A binder for this site on a YafQ family toxin from Cupriavidus, part of a type II toxin-antitoxin system, faces a mixed chemical problem. Two helices, neighbouring strands and loops place hydrocarbon side chains close to both positive and negative charges, so any loop that covers the oily groups must also accommodate the charged ones.

The target sequence is: MRMIEPTSQFRRDYKRELKGPYRLALQGQENELSAIIELLACDEALPARCRDHGLGGALRDCRDCHVRPDLLLIYRKPDAGTLQLIRLGSHSELGF

The starting binder, a nanobody, is: QVQLVESGGGLVRTGGSLRLSCAASGSIPSLNTTKWYRQAPGLQREWIATIDFRGSTSYASSVEGRFTGSRENEETVYLYLNNLEPEDTAVYYCEVHDLLLREKYWGQGTQVTVSS

A model of the two together, with the target as the first chain:
């Protein structure tokens, strides 16, 4: 299992989203974010609904997956033992 | 706000058993690691067990084979203390490390007293 490394920006994003409209996806029994992070840390396939895909440009080493249709997790796997959590937010929050 | 409460301590005879619990109140994210520590009077706090967010466990050699940790869910972890000895007398603490926020929380402790 990979080591989970949240960036400072991810932690700020996460604190914001815990107070926002998607907070139920981040807590308790409906915690879709934790389920997705667990799959990523274990190199398991994400459900098709997550629409997991690579990004380009400045984020070309990052991937985007959908925790909810308008709640994105931006992550990267910089080596065999690490999962970095880069950003969490809506399309508009992240500038997409 | 998150508060941790340890419970299940008490007085027990040598050879006895107890179940400690570490429970969070409030919204704690599911990805956390729970550690158990103990502190006997006049001694430094000693790590004794770790339970990760998947329920995988590790133990200090002083308690391995006698103590068993288990995770019920993201908010609650148990520590089963078996074959207790007077040397196990201490205040037992849990520490929860929130892996996404990189924040740590401690409980108030629960007293375990083992009589001969």
């Amino acid at each position: 299992m990979r080591m989970i490394e949240p960036t400072s920006q991810f932690r700020r994003d996460y604190k914001r989203e815990l107070k926002g409209p998607y907070r139920l996806a981040l807590q308790g029994q409906e915690n879709e974010l934790s389920a997705i992070i667990e799959l990523l840390a274990c190199d398991e396939a994400l459900p098709a609904r997550c629409r997991d895909h690579g990004l380009g440009g400045a984020l070309r080493d990052c991937r985007d997956c959908h925790v909810r249709p308008d709640l994105l997790l931006i992550y990267r796997k910089p080596d065999a033992g690490t999962l970095q959590l880069i950003r969490l937010g809506s399309h508009s929050e992240l500038g997409f | 706000q998150v508060q941790l409460v340890e419970s299940g301590g008490g007085l027990v005879r040598t050879g006895g058993s107890l179940r400690l619990s570490c429970a969070a109140s409030g919204s704690i994210p599911s990805l956390n690691t729970t550690k158990w520590y103990r502190q006997a009077p006049g001694l430094q706090r000693e790590w004794i067990a770790t339970i990760d967010f998947r329920g995988s466990t590790s133990y200090a050699s002083s308690v391995e084979g006698r103590f068993t940790g288990s995770r019920e869910n993201e908010e609650t972890v148990y520590l089963y203390l078996n074959n207790l000895e007077p040397e196990d007398t201490a205040v037992y603490y849990c520490e929860v490390h929130d892996l996404l926020l990189r924040e740590k929380y401690w409980g108030q402790g629960t007293q375990v007293t083992v009589s001969s």

Residues are numbered sequentially along each chain, without an antibody numbering scheme. All structures here, and all verdicts on whether binding rises, falls or holds, come from computation rather than measurement. Each step makes substitutions in the baseline, the best design so far, and is compared with it.

Should R54F with E103D be avoided, given that the binder's CDR2 Arg54 lies against the target's Cys42 and forms a salt bridge with Glu38, while its CDR3 Glu103 grazes Lys15? Yes, predicted binding drops sharply, and no reliable pose emerges. Phenylalanine cannot pair with a carboxylate, a plausible cost, though the shorter acid at 103 may contribute.

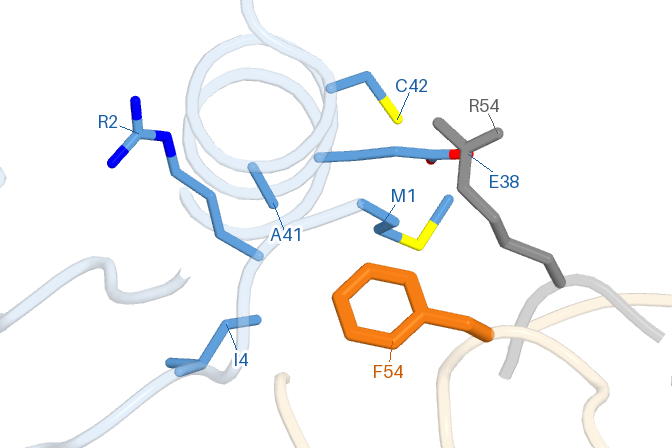
R54F near the target's Met1, Glu38 and Cys42, with the old side chain gray, the new one orange and target residues blue. Each close-up shows one of several predicted models, with close polar atoms joined by dashes; the text goes by what most predictions agree on, which may be fewer bonds.

The binder's CDR1 Leu31 rests on the target's Ser34 and Ile37, Thr57 has no steady contact, and Arg102 lies against Pro6 and the like-charged Arg11. True or false: L31K, T57A and R102L together weaken predicted binding? True, and greatly, leaving the pose uncertain. Any relief from charge repulsion at 102 may be outweighed by putting a charge beside oily Ile37.

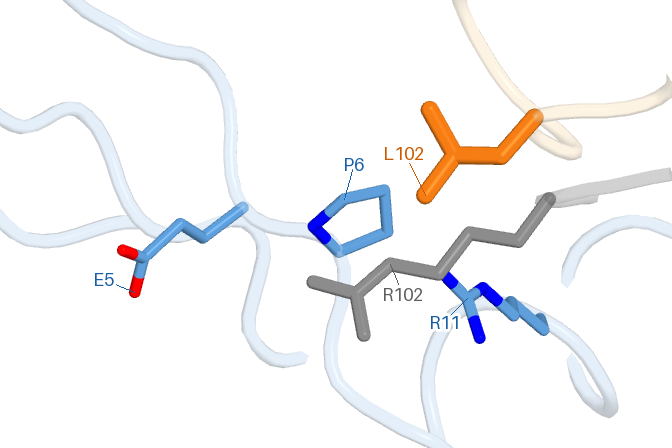
R102L beside the target's Pro6 and Arg11.

Is it true that L31K with H97E would leave modelled binding unaffected, when the binder's Leu31 sits on the target's Ser34 and Ile37 but its CDR3 His97 makes no lasting contact? No, it drops, with no dependable pose. Lysine at 31 is shared with the previous step, which raises suspicion without isolating it.

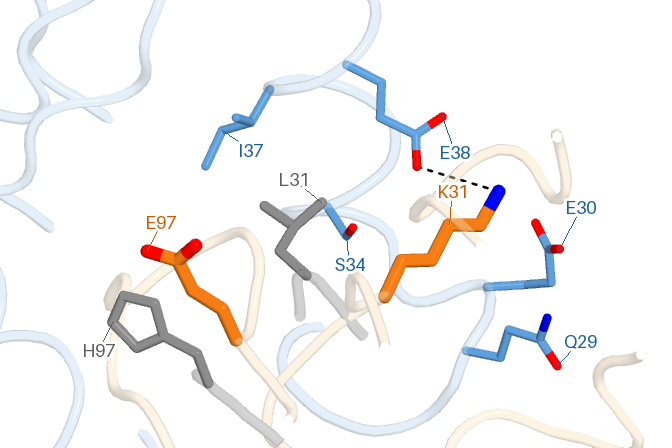
L31K and H97E, with the target's Ser34, Ile37 and Glu38.

Is combining L31K, G55K and R102L deleterious, where the binder's Leu31 meets the target's Ser34 and Ile37, Arg102 meets Pro6 and Arg11, and CDR2 Gly55 has no steady partner? Yes, the computed loss is large and the binder cannot be placed reliably. Losing leucine's nonpolar contact is again a candidate cause, alongside the other substitutions.

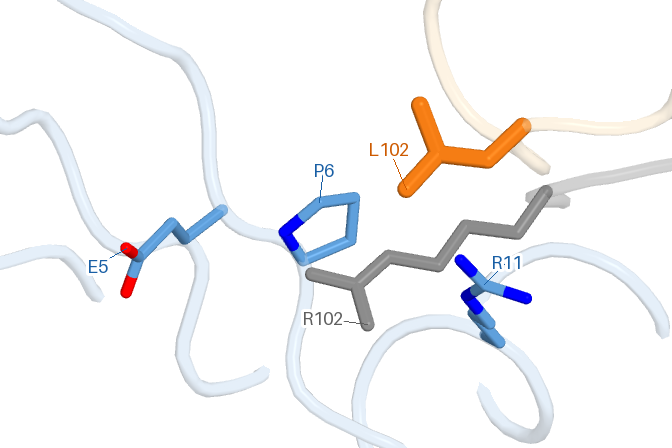
R102L with the target's Glu5, Pro6 and Arg11.

In CDR3, the binder's Leu101 covers the target's Tyr14 and Lys15, and Glu103 brushes Lys15. Does the L101S, E103D variant gain or lose affinity? It is predicted to lose affinity. Asp103 forms a salt bridge with Lys15, but Ser101 reaches only Tyr14. The new ion pair apparently cannot repay the lost packing, which for a lysine can involve its long hydrocarbon stem.

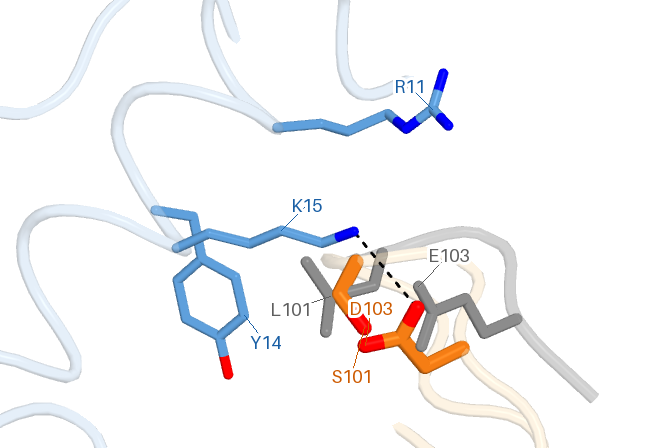
L101S and E103D facing the target's Arg11, Tyr14 and Lys15.

Should R54M with L101W be avoided, when the binder's Arg54 engages the target's Glu38 and Cys42, and Leu101 lies on Tyr14 and Lys15? Yes, expected binding falls steeply and the pose is unresolved. Methionine keeps a flexible chain but gives up the charge, while tryptophan may be too bulky for leucine's place.

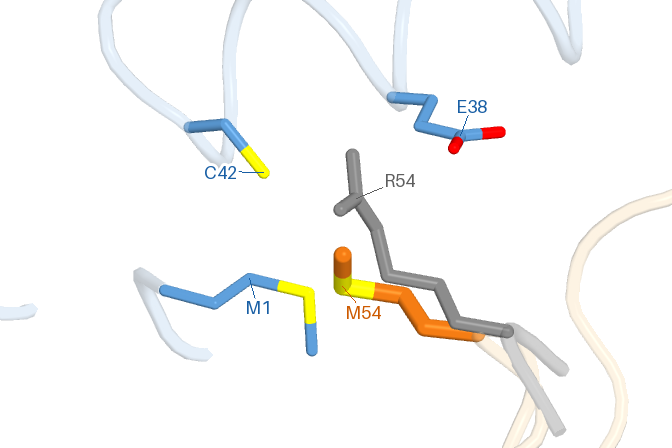
R54M, overlaid on the earlier design's pose, near the target's Met1, Glu38 and Cys42.

In CDR1, the binder's Ser27 has no regular contact, while Leu31 leans on the target's Ser34 and Ile37. True or false: S27N with L31W makes a weaker binder in the model? True, much weaker, without a trustworthy pose. Tryptophan is hydrophobic too, so if position 31 is responsible, shape matters as well as oiliness.

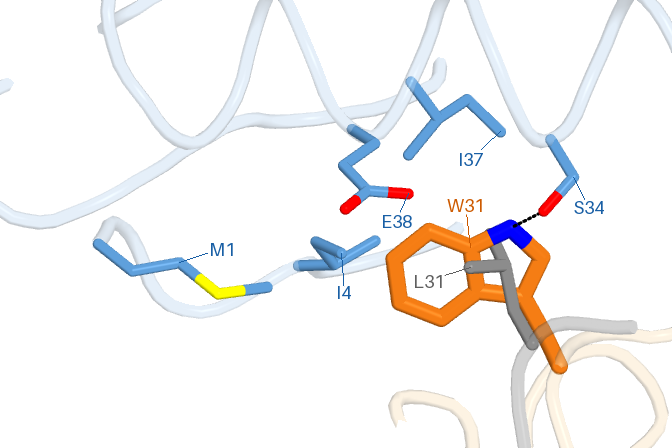
L31W near the target's Ser34, Ile37 and Glu38.

The binder's Leu31 and CDR3 Leu100 share the target's Ile37, also touching Ser34 and Tyr14 respectively, and Glu103 skims Lys15. Would L31G, L100N and E103W leave predicted binding unaffected? No, it plunges, and no clear pose remains. Replacing one leucine with glycine and the other with a polar amide probably strips the nonpolar cover from Ile37.

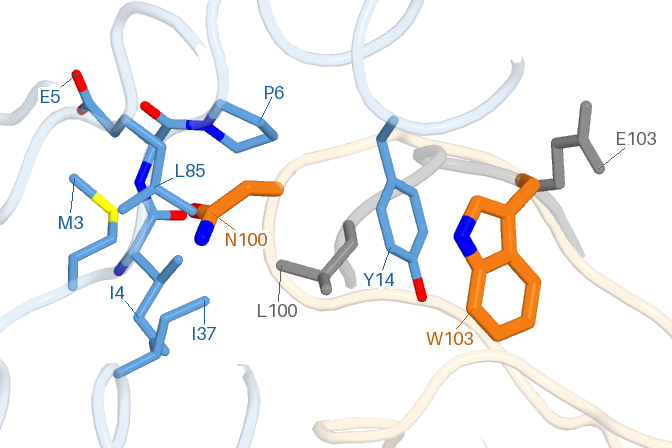
L100N and E103W, overlaid on the earlier design's pose, with the target's Pro6, Tyr14, Ile37 and Leu85.

Is L31Y with R102L deleterious, given the binder's Leu31 against the target's Ser34 and Ile37, and Arg102 against Pro6 and Arg11? Yes, severely so in the prediction, which finds no settled pose. Another ring may fit poorly at 31. R102L only ever accompanies a Leu31 substitution, so its own effect is unknown.

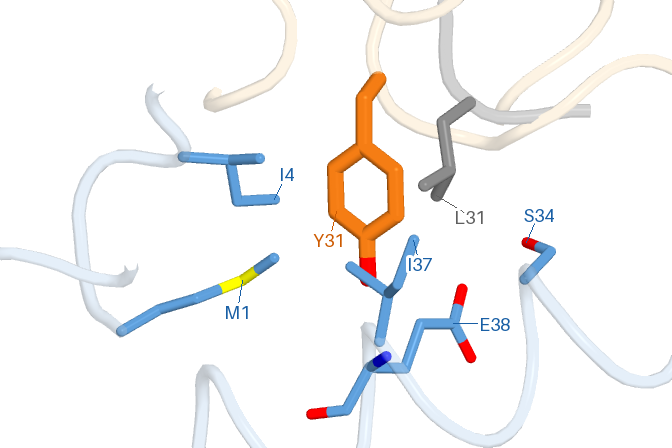
L31Y beside the target's Ser34, Ile37 and Glu38.

In CDR1, the binder's Pro29 grazes the target's Tyr14 and Ser30 hydrogen-bonds to Ser34. Does the P29S, S30A variant gain or lose affinity? It gains predicted affinity and becomes the baseline. Ser29 still grazes Tyr14, and Ala30 lightly touches Asn31 and Ser34 without the hydrogen bond. These contacts do not explain the gain, though removing proline may let the loop settle differently.

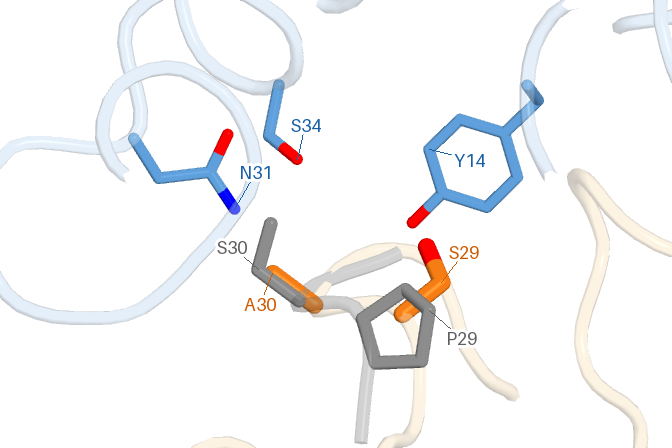
P29S and S30A near the target's Tyr14, Asn31 and Ser34.

Should L99F with L100I be avoided, now that the binder's Leu99 brushes the target's Pro6 and Leu100 nestles among Phe10, Tyr14 and Ile37? Yes, computed binding drops heavily and the pose becomes uncertain. Isoleucine branches nearer the backbone than leucine and may fill this patch poorly, or the ring at 99 may crowd the loop.

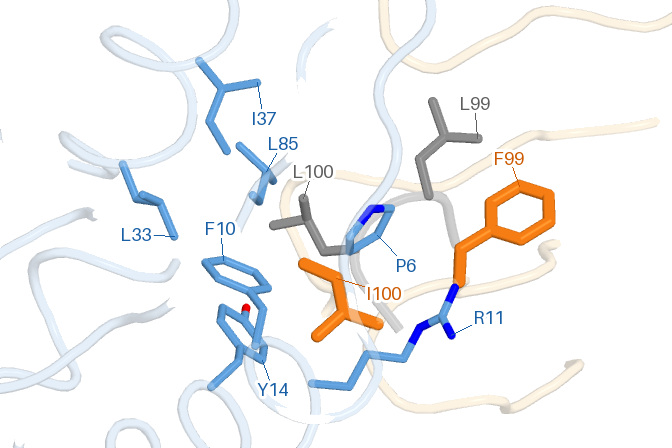
L99F and L100I with the target's Pro6, Phe10, Tyr14 and Ile37.

The binder's CDR2 Phe53 spans the target's Met1, Ile4 and Glu38, Arg54 currently rests only on Met1, and Leu100 meets Phe10, Tyr14 and Ile37. True or false: F53V, R54V and L100F weaken predicted binding? True, by a wide margin, with no credible pose. The valines probably reach too little of the target, while phenylalanine may overfill leucine's space.

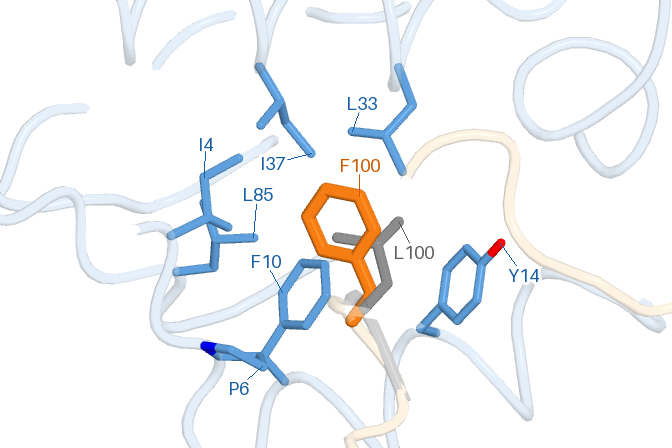
L100F, overlaid on the earlier design's pose, among the target's Phe10, Tyr14, Leu33 and Ile37.

Is it true that T33I, R102S and K104S would leave modelled binding unaffected, when of these binder positions only Arg102 has steady contacts, with the target's Pro6 and Arg11? No, it rises, and all are carried into the baseline. Ser102 still touches Arg11, while Ile33 and Ser104 have no steady partners. Less positive charge near the target's Arg11 and Lys15 may help, but no single substitution can be credited.

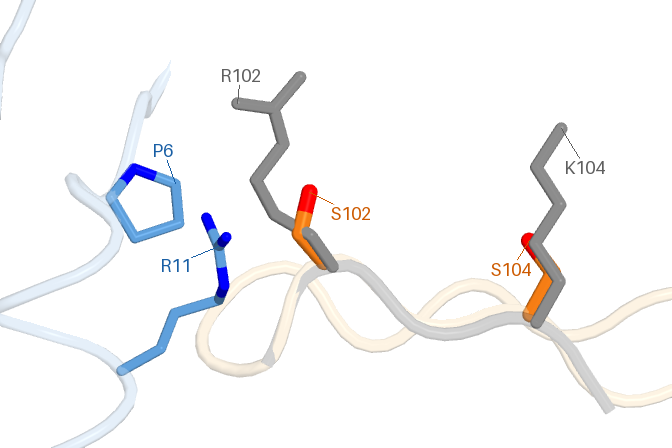
R102S and K104S, with the target's Pro6 and Arg11.

Is S29G with L99I deleterious, where the binder's Ser29 only skims the target's Tyr14 and Ser34, and Leu99 only skims Ile4 and Pro6? No, it is predicted to be advantageous, and both join the baseline. Gly29 has no steady contact, Ile99 sits firmly on Ile4, and the binder's Arg54 regains contact with Glu38. Closer nonpolar packing could explain the gain, as could a loop shift allowed by glycine.

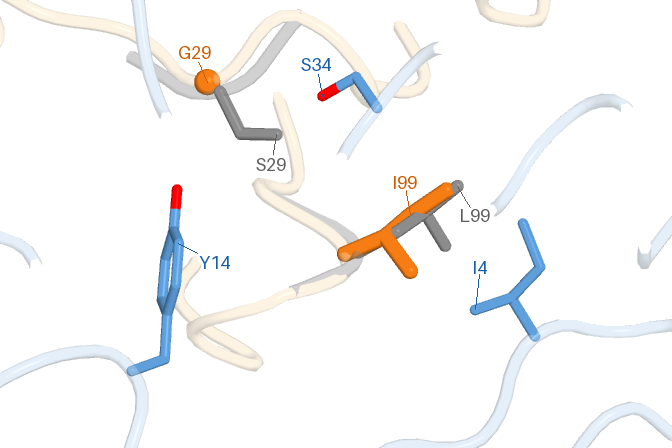
S29G and L99I near the target's Ile4, Tyr14 and Ser34.

The binder's Ala30 lightly touches the target's Asn31 and Ser34, while Ile28 and Gly55 lack steady contacts. Does the I28D, A30S, G55K variant gain or lose affinity? It loses affinity in the model. Ser30 restores the hydrogen bond to Ser34, Asp28 grazes Leu26 and Gln27, and Lys55 finds no regular partner. The contacts leave the loss unexplained, but a recovered hydrogen bond evidently does not ensure a predicted gain.

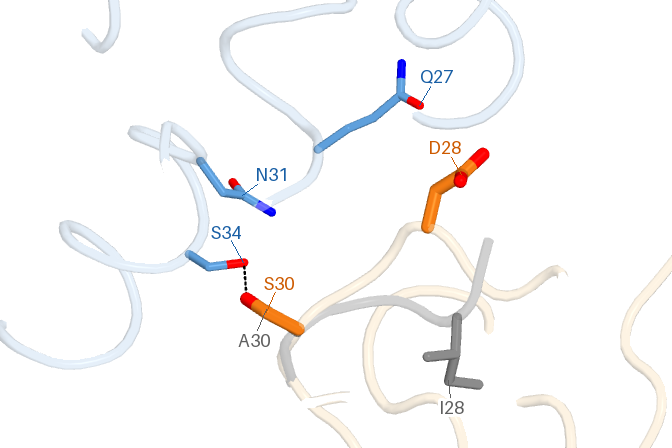
I28D and A30S beside the target's Gln27, Asn31 and Ser34.

The binder's Ala30 brushes the target's Asn31 and Ser34, Phe53 covers Met1, Ile4 and Glu38, and Arg54 touches Met1 and Cys42 while salt-bridging Glu38. Should A30Q, F53W and R54L together be avoided? Yes, predicted binding falls sharply. Gln30 hydrogen-bonds to the target's Asn31 and Gly28 backbone, but Trp53 loses Glu38, and Leu54 keeps only an uncharged contact with Glu38. The CDR2 losses probably outweigh the new bonds.

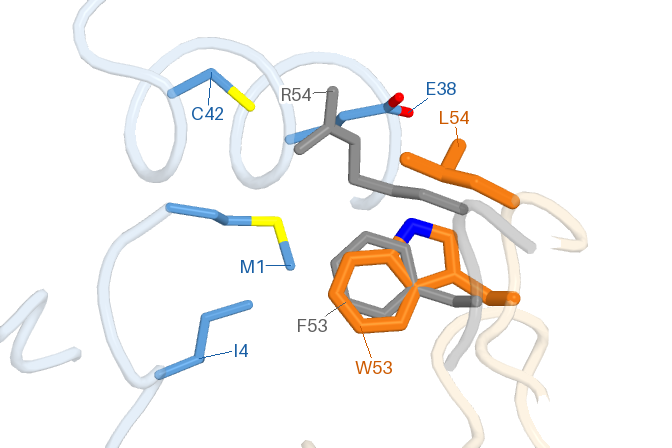
F53W and R54L with the target's Met1, Ile4, Glu38 and Cys42.

The binder's Leu31 lies on the target's Ser34 and Ile37, Phe53 on Met1, Ile4 and Glu38, and Leu101 on Tyr14 and Lys15. True or false: L31N, F53Y and L101T weaken computed binding? True, drastically, and no reliable pose is found. Each puts a polar group at a nonpolar contact, where shedding water may cost more than it returns.

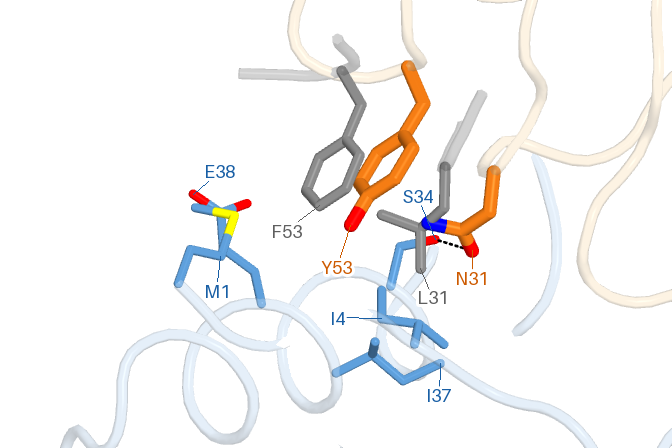
L31N and F53Y near the target's Met1, Ile4, Ser34, Ile37 and Glu38.

Would F53M with L100I leave expected binding unaffected, given the binder's Phe53 on the target's Met1, Ile4 and Glu38, and Leu100 on Phe10, Tyr14 and Ile37? No, it drops greatly. Met53 loses Glu38, Ile100 loses Ile37, and the salt bridge that the baseline's Glu103 now makes with Lys15 disappears. Both replacements are hydrophobic, which suggests that shape is the difficulty.

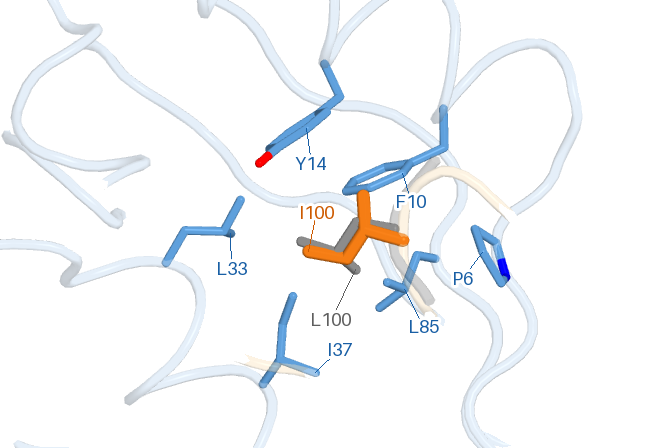
L100I among the target's Phe10, Tyr14 and Ile37.

Is D52W with F53L deleterious, where the binder's Asp52 grazes the target's Met1, and Phe53 covers Met1, Ile4 and Glu38? Yes, the predicted loss is large. Trp52 still only grazes Met1, and Leu53 retains Met1 alone. In CDR3, Ser102 leaves the target's Arg11 and Glu103 loses its salt bridge to Lys15, suggesting that a poorer CDR2 fit disturbs the whole pose.

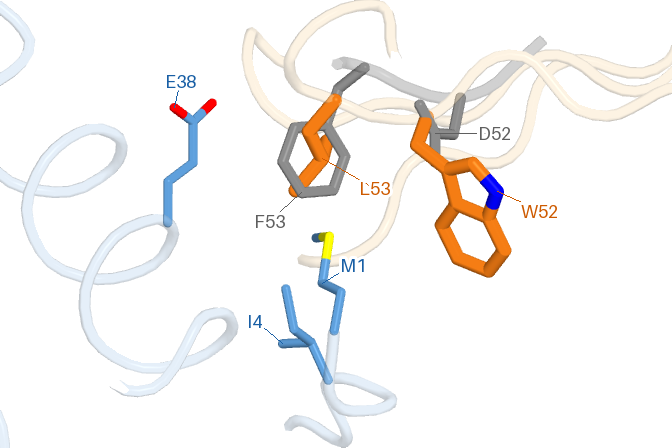
D52W and F53L beside the target's Met1, Ile4 and Glu38.

The best design overall carries P29G, S30A, T33I, L99I, R102S and K104S. It is predicted to bind far better than the start, with a confidently modelled interface.

Its sequence is: QVQLVESGGGLVRTGGSLRLSCAASGSIGALNITKWYRQAPGLQREWIATIDFRGSTSYASSVEGRFTGSRENEETVYLYLNNLEPEDTAVYYCEVHDILLSESYWGQGTQVTVSS

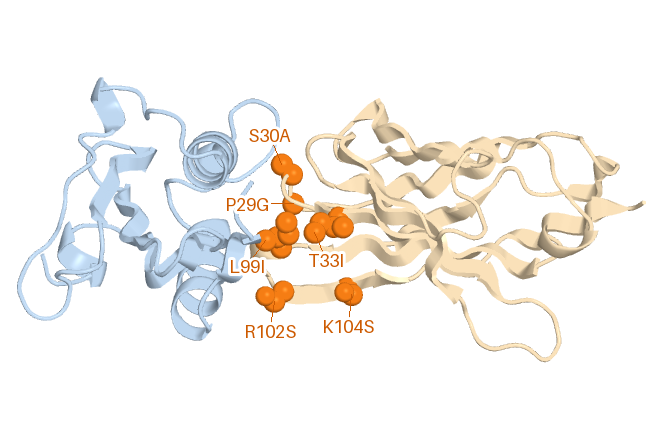
The final complex, with the target pale blue, the binder pale orange and side chains that differ from the start as orange spheres.

For this target, the predictions favor closely fitted hydrophobic side chains: the binder's Leu31 on the target's Ser34 and Ile37, Leu100 among Phe10, Tyr14 and Ile37, Leu101 over Tyr14 and Lys15, Ile99 on Ile4, and the Phe53 ring across Met1, Ile4 and Glu38. Around these they favor complementary charges, with Arg54 paired to the target's Glu38 and Glu103 to Lys15, plus small residues at binder positions 29 and 30 and a small neutral one at 102, beside Arg11.

They disfavor polar, bulkier or differently shaped replacements at binder positions 31, 53, 100 and 101, removing the charge at 54, and trading packing for an extra polar bond. Because every step combines substitutions, these preferences are inferred from recurring patterns, and none is established by a single change.